User: The target is the [ribosomal protein bS18]-alanine N-acetyltransferase of Neptunicella marina.

Target sequence: MSYANFLSCLSGKYFAFVAYQNEQLVGLYLAHQVLDELTLIEVGVAPEYRGKGYGKALMQHFEQQGVKRGAQQFWLEVRESNHIAIALYQSLDFSEIEIRKNYYPSENGHENAVVMSKFTF

Starting nanobody, numbered sequentially along the chain: QVQLVESGGGLVQAGGSLRLSCVVSGSVSNVLITGWYRQAPGKQRELVAAIIKNGNTKYVDSVKGRFTISKDNAKKTVYLQMNSLKPEDTADYFCNLKSRDLPGGKVWGQGTQVTVSS

Co-folded model of the target and the binder:
């Protein structure tokens, strides 16, 4: 799987990568770095590539790019109902830090966010 | 206004111990992570130890087994017990507190110098 840097010039503190397999879009992520802290803003795998380990690969690439750029801590937020993503992040040594109540809109009101973090060591 | 004031640094011989204190003044809620960082001359500031909101602790490999982070909520104080000190532990030590309720999401102390002589 190959990765291409995909950056619209928003501030210079953002970076994004798009992943390809055989010239087909597999997934992407967007990250925001402030000093030694890196936040995963968005990560996604194209529907036809889900369940094949590409989500893990995207996260590993995100972490490697973060370390290369001097990050010492990673942050993300995820819908509480997204058990697959939470399990993936936990398998990569992310810890649940807090629950932000009613953070995300949903079909029947609002949904909680799970705030997760990982140190690079 | 929230301020962090570190104390307990000083000169110590290798193999010795120091206990750093970080007193939190003012009111802060929803503390997510409390940590100790250090910065040696000419080096980048590095995380040494942290307490996560759920009580779990994390340490960089070079201090595991020698340093212990703890807190006393009644005294609003965070501690770093440093045992079996080595010359490479020489640095300025900084307390850091992270909360969404803080301006900028975090606050730093002014630091306390630790010097370990061989």
């Amino acid at each position: 799987m190959s990765y291409a840097n995909f950056l619209s010039c928003l501030s210079g503190k953002y970076f994004a990568f798009v992943a390809y397999q055989n010239e087909q879009l597999v997934g992407l992520y967007l990250a925001h770095q402030v000093l030694d802290e890196l936040t995963l803003i968005e990560v996604g795998v194209a529907p036809e590539y889900r369940g094949k380990g590409y989500g893990k690969a995207l996260m590993q690439h995100f972490e490697q790019q973060g370390v290369k750029r001097g990050a010492q801590q990673f942050w993300l937020e995820v819908r509480e109902s997204n058990h697959i993503a939470i399990a993936l992040y936990q398998s990569l040594d992310f810890s649940e830090i807090e629950i932000r109540k009613n953070y995300y809109p949903s079909e029947n009101g609002h949904e909680n966010a799970v705030v997760m973090s990982k140190f690079t060591f | 206004q929230v301020q962090l004031v570190e104390s307990g640094g000083g000169l110590v011989q290798a193999g010795g111990s120091l206990r750093l204190s970080c007193v939190v003044s003012g009111s802060v809620s929803n503390v997510l992570i409390t940590g100790w960082y250090r910065q040696a001359p000419g080096k980048q500031r590095e995380l040494v130890a942290a307490i996560i909101k759920n009580g779990n602790t994390k340490y960089v490999d070079s201090v595991k087994g020698r340093f212990t982070i703890s807190k006393d909520n009644a005294k609003k104080t965070v501690y770093l017990q440093m045992n079996s000190l080595k010359p490479e532990d020489t640095a300025d030590y900084f307390c850091n507190l992270k909360s969404r309720d803080l301006p900028g999401g975090k606050v730093w102390g002014q630091g306390t110098q630790v010097t370990v002589s061989s």

All structures and binding effects here are computed estimates, with no experimental test behind them.

The binder's N56, in CDR2, has no lasting contact with the target. Is the N56A variant predicted to bind better than the starting design, worse, or the same?

Advisor: About the same. Alanine makes no lasting contact either, so this side chain probably matters little. The starting sequence remains the working design.

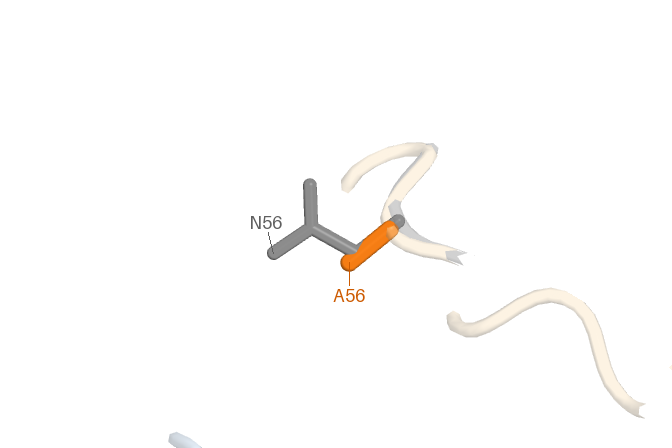
N56A, with the old side chain gray and the new one orange; target residues, blue in these close-ups, are too distant to appear. Each close-up shows one of several predicted models, with close polar atoms joined by dashes; the description keeps to bonds found in a majority of the models.

User: In CDR3, K98 lies against the target's E37, forms a salt bridge with it and hydrogen-bonds to the target's Q73. Give me a call on K98L: keep, cut, or indifferent?

Advisor: Cut; predicted binding worsens. The model no longer places the binder reliably. Leucine offers neither charge nor a hydrogen-bonding group, so losing those polar contacts is the likely cause.

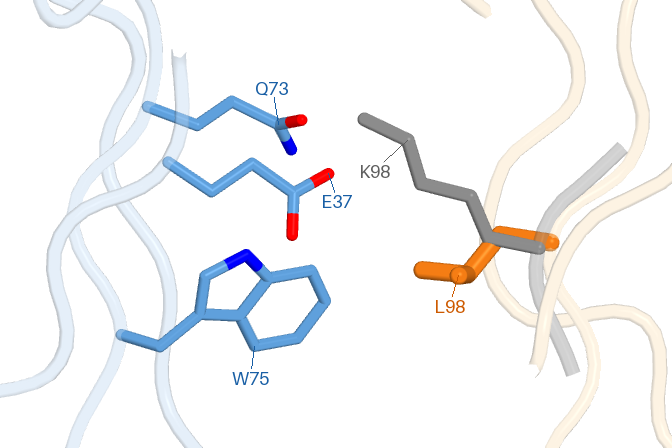
K98L beside target residues E37, Q73 and W75.

User: K53 in CDR2 forms a salt bridge with the target's E98. If I introduce K53W, does predicted binding go down?

Advisor: No, it holds roughly steady, and K53 stays. Tryptophan rests against the target's I97 and hydrogen-bonds to its backbone. Together with small shifts elsewhere, that may offset the lost bridge.

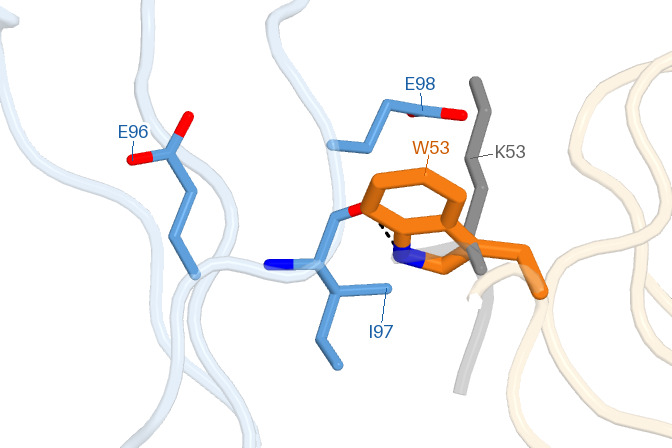
K53W near target residues E96, I97 and E98.

User: I33 in CDR1 touches the target's W75 and F119, while K53 and K98 pair with its E98 and E37. Does a variant with I33L, K53H and K98E retain, exceed, or fall short of the working design's predicted binding?

Advisor: It falls short and is dropped. No dependable complex emerges. A glutamate facing the target's E37 plausibly causes repulsion, but the three changes can't be judged separately.

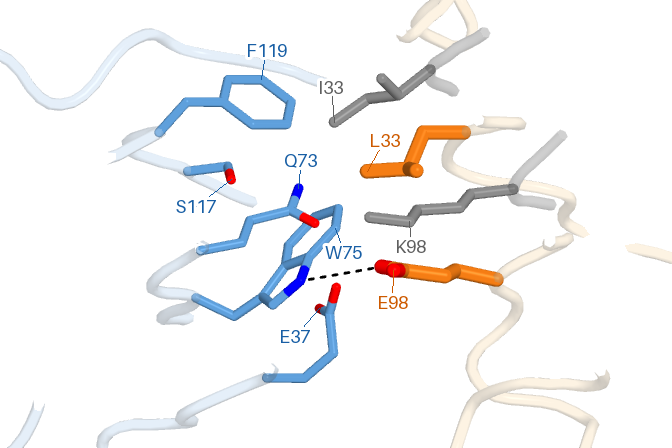
K98E and I33L with target residues E37, Q73, W75, S117 and F119.

User: I52 in CDR2 sits against the target's I97 and F119. Is I52M better, worse, or the same?

Advisor: About the same in the prediction, so it isn't adopted. Methionine reaches both residues too, suggesting that this hydrophobic patch accepts more than one side-chain shape.

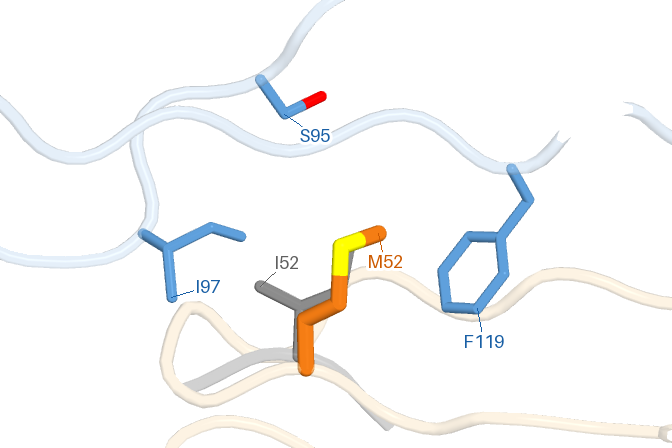
I52M beside target residues S95, I97 and F119.

User: K106 in CDR3 also makes a salt bridge with the target's E37. What's your call on K106S: keep, cut, or indifferent?

Advisor: Keep; predicted binding improves. Serine itself has no stable contact. Elsewhere, the binder's N30 gains a hydrogen bond to the target's E98, and framework residues Y37 and L47 engage the target's Q73 as K98 releases it. Perhaps removing the second lysine at E37 lets the binder settle differently. K106S joins the working design.

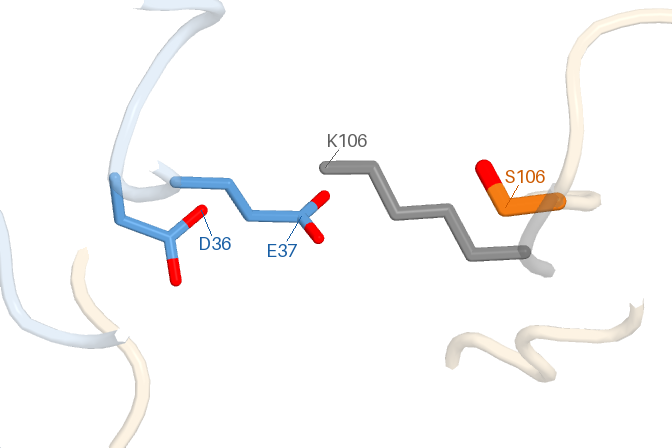
K106S near target residues D36 and E37.

User: Now I52 touches the target's F119, K58 in CDR2 touches F119 and F121, and S106 has no regular partner. If I introduce I52L, K58Q and S106H together, does predicted binding go down?

Advisor: No, it goes up, and all three carry forward. L52 and Q58 keep those aromatic contacts, while H106 hydrogen-bonds to the target's E37. The binder's K53 regains its bridge to the target's E98 and N54 bonds to the backbone of the target's E96, though a few other contacts fade. The new polar contacts may help, but no single change can take the credit.

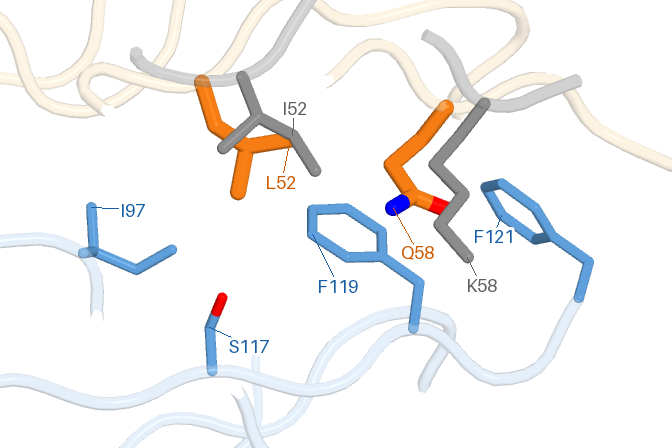
K58Q and I52L with target residues I97, S117, F119 and F121.

User: At this point I33 only grazes the target's Q73 and F119. Determine whether I33V retains, exceeds, or falls short of the working design's predicted binding.

Advisor: It exceeds it, and V33 is adopted. Valine settles against the target's W75. It is one carbon smaller than isoleucine and may fit more comfortably beside that broad ring.

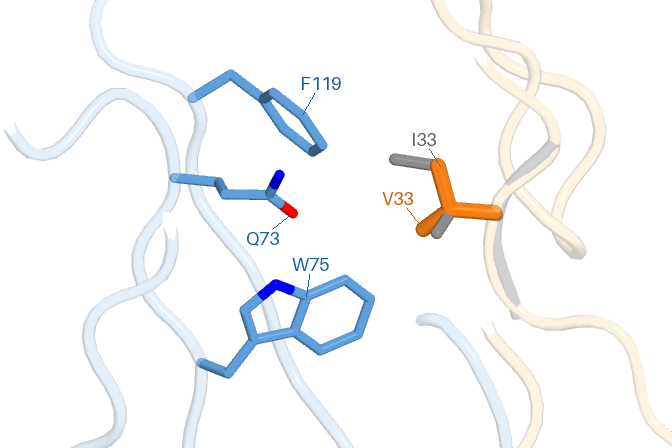
I33V beside target residues Q73, W75 and F119.

User: N30 in CDR1 brushes the target's E98, and K53 bridges to it. N54 in CDR2 touches the target's I97 and bonds to its E96 backbone. Is a variant with N30F, K53E and N54S better, worse, or the same?

Advisor: Far worse in the prediction, so none is kept. The binding arrangement becomes uncertain. Since tryptophan is tolerated at 53, repulsion from the target's acidic strand is a likelier culprit than the lost bridge alone, though the other two changes may contribute.

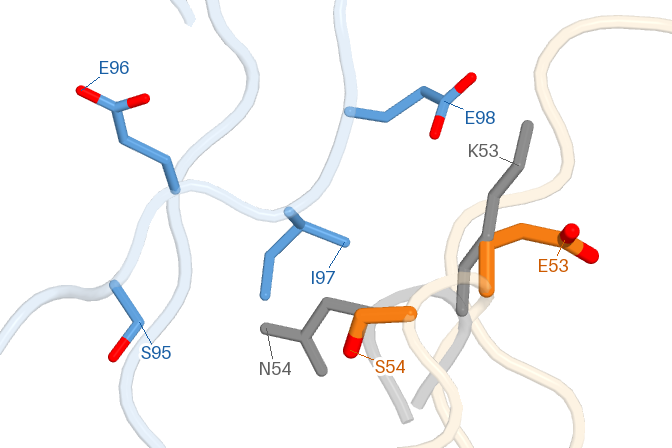
N54S and K53E with target residues S95, E96, I97 and E98.

User: L52 leans on the target's F119. Give me a call on going back with L52I: keep, cut, or indifferent?

Advisor: Indifferent; predicted binding is essentially flat, and L52 stays. Isoleucine touches both I97 and F119, and the binder's R100 gains a salt bridge to the target's E77, with no clear benefit. The two hydrophobic residues seem interchangeable here.

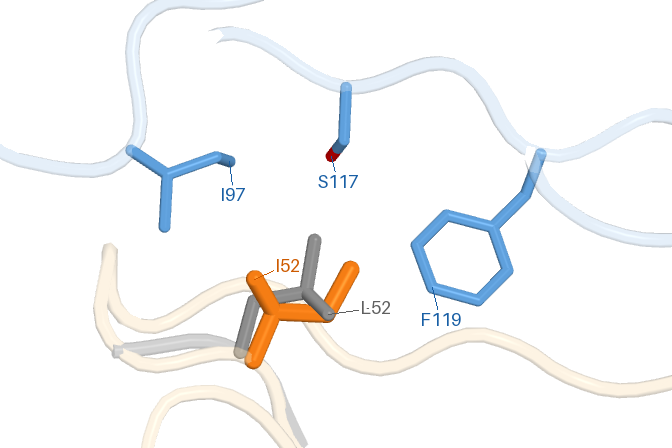
L52I near target residues I97, S117 and F119.

User: Q58 lies along the target's F119 and F121. If I restore lysine with Q58K, does predicted binding go down?

Advisor: No, it goes up, and K58 returns to the working design. Lysine touches the same rings, which its long hydrocarbon stem and positive tip may suit better. The bridge from the binder's R100 to the target's E77 appears too, but it also does with L52I, so it doesn't readily explain the gain.

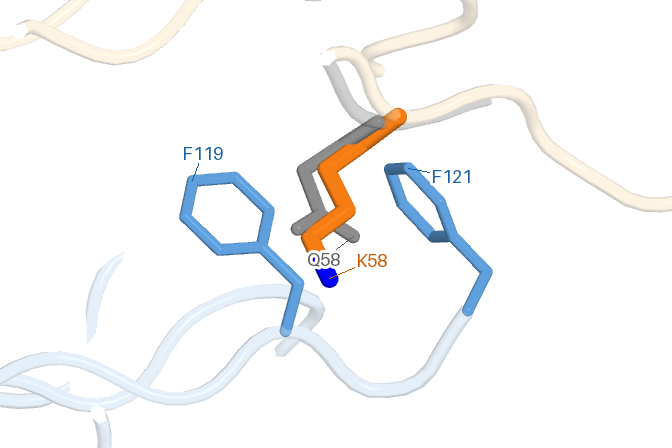
Q58K against target residues F119 and F121.

User: L52 still contacts the target's F119. Does L52S retain, exceed, or fall short of the working design's predicted binding?

Advisor: It falls far short and is discarded. Serine loses F119 and scarcely reaches the target's I97, although the binder's A50 now meets F119. A small polar residue probably leaves bare a patch that leucine, isoleucine and methionine all cover.

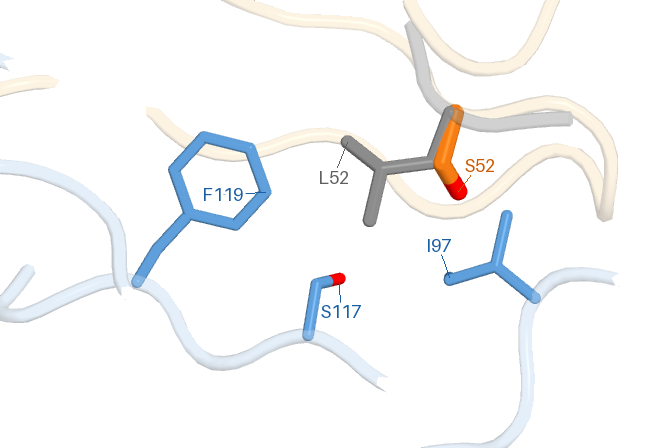
L52S with target residues I97, S117 and F119.

User: In CDR2, A50 skims the target's F119 and L52 rests on it. In CDR3, the binder's R100 bridges to the target's E77 and E98 while lying against the target's own R100, a like charge. Is a variant with A50V, L52T and R100E better, worse, or the same?

Advisor: Its predicted binding is far worse, so the working design stands. V50 touches the target's F119 and F121, T52 touches I97 and F119, and E100 pairs with the target's R100. However, both bridges to the glutamates vanish, and the binder's L47 loses its backbone hydrogen bond to the target's Q72 and its contact with F119. Charge repulsion, crowding at 50 or a more polar residue at 52 could each contribute.

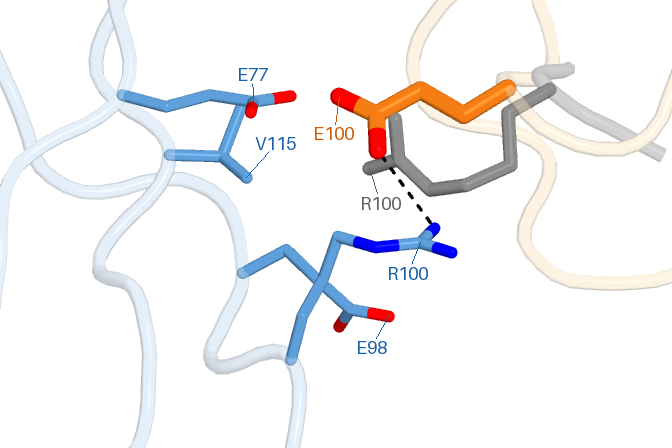
R100E among target residues E77, E98, R100 and V115.

User: K98 now touches the target's W75 as well as bridging to E37. What's the call on K98L in this setting: keep, cut, or indifferent?

Advisor: Cut; predicted binding worsens again. Leucine keeps the W75 contact but loses E37. Hydrophobic contact alone apparently can't replace lysine, which serves both the ring and the carboxylate.

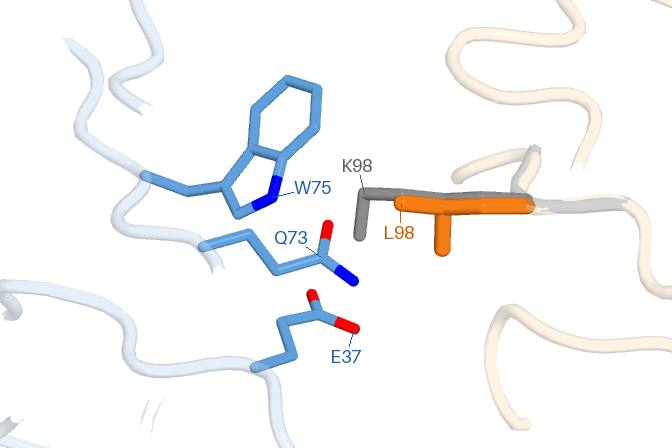
K98L with target residues E37, Q73 and W75.

User: The binder's R100 still pairs with the target's E77 and E98, close to the target's R100. If I introduce R100Q, does predicted binding go down?

Advisor: No, it stays about level, and arginine remains. Glutamine hydrogen-bonds to the target's R100, and the binder's L32 picks up the target's I97. These gains and relief from like-charge repulsion may balance the lost bridges.

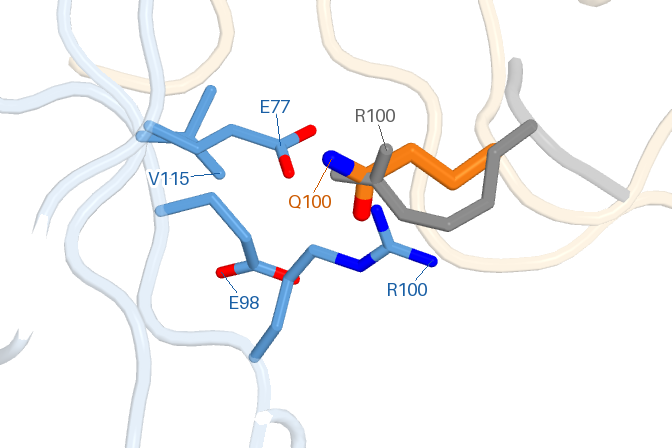
R100Q among target residues E77, E98, R100 and V115.

User: N30 currently has no persistent partner on the target. Does N30R retain, exceed, or fall short of the working design's predicted binding?

Advisor: It roughly retains it, and isn't adopted. Arginine finds no partner either, despite the target's nearby E98. A complementary charge seems to add little unless it is positioned to pair.

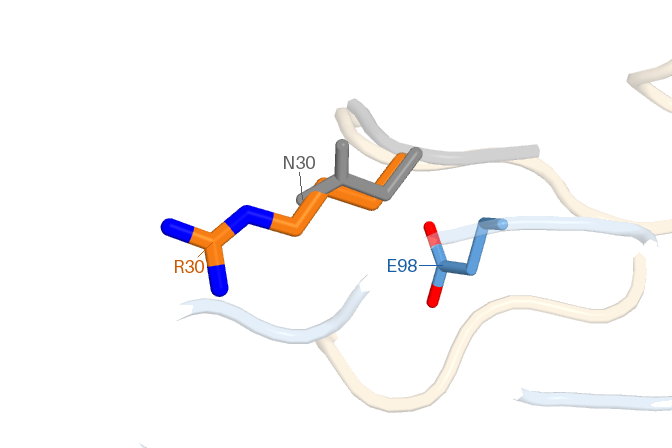
N30R near target residue E98.

User: Which design comes out best, and what does this target want from a binder?

Advisor: The best carries I33V, I52L and K106H relative to the start. It is predicted to bind far better, with a confidently modelled interface.

Final sequence: QVQLVESGGGLVQAGGSLRLSCVVSGSVSNVLVTGWYRQAPGKQRELVAAILKNGNTKYVDSVKGRFTISKDNAKKTVYLQMNSLKPEDTADYFCNLKSRDLPGGHVWGQGTQVTVSS

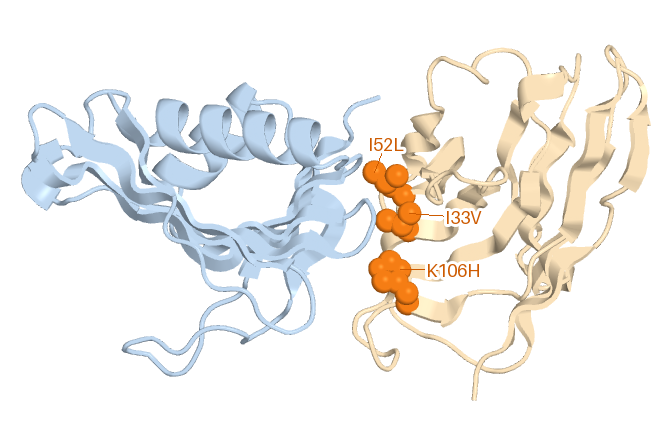
The final complex, with the target pale blue, the binder pale orange and side chains that differ from the start as orange spheres.

The predictions favor covering the target's exposed aromatic residues. On the binder, that means a sizeable hydrophobic residue at 52 against F119, lysine over glutamine at 58 along F119 and F121, and valine over isoleucine at 33 beside W75. The binder's L32, L47, V60 and W108 add hydrophobic contacts and Y37 adds hydrogen bonds, though none of these is varied.

Around that core, the predictions favor lysine at 98 to pair with the target's E37, while 106 does better without a second lysine. The binder's K53 and R100 suit the acidic edge at the target's E77 and E98, but tryptophan at 53 or glutamine at 100 does about as well. The changes at 30 and 56 made alone have little effect.

They argue against serine at 52 and leucine at 98. Glutamate at binder positions 53, 98 or 100 also looks risky opposite the target's acidic residues, although each appears only alongside other changes.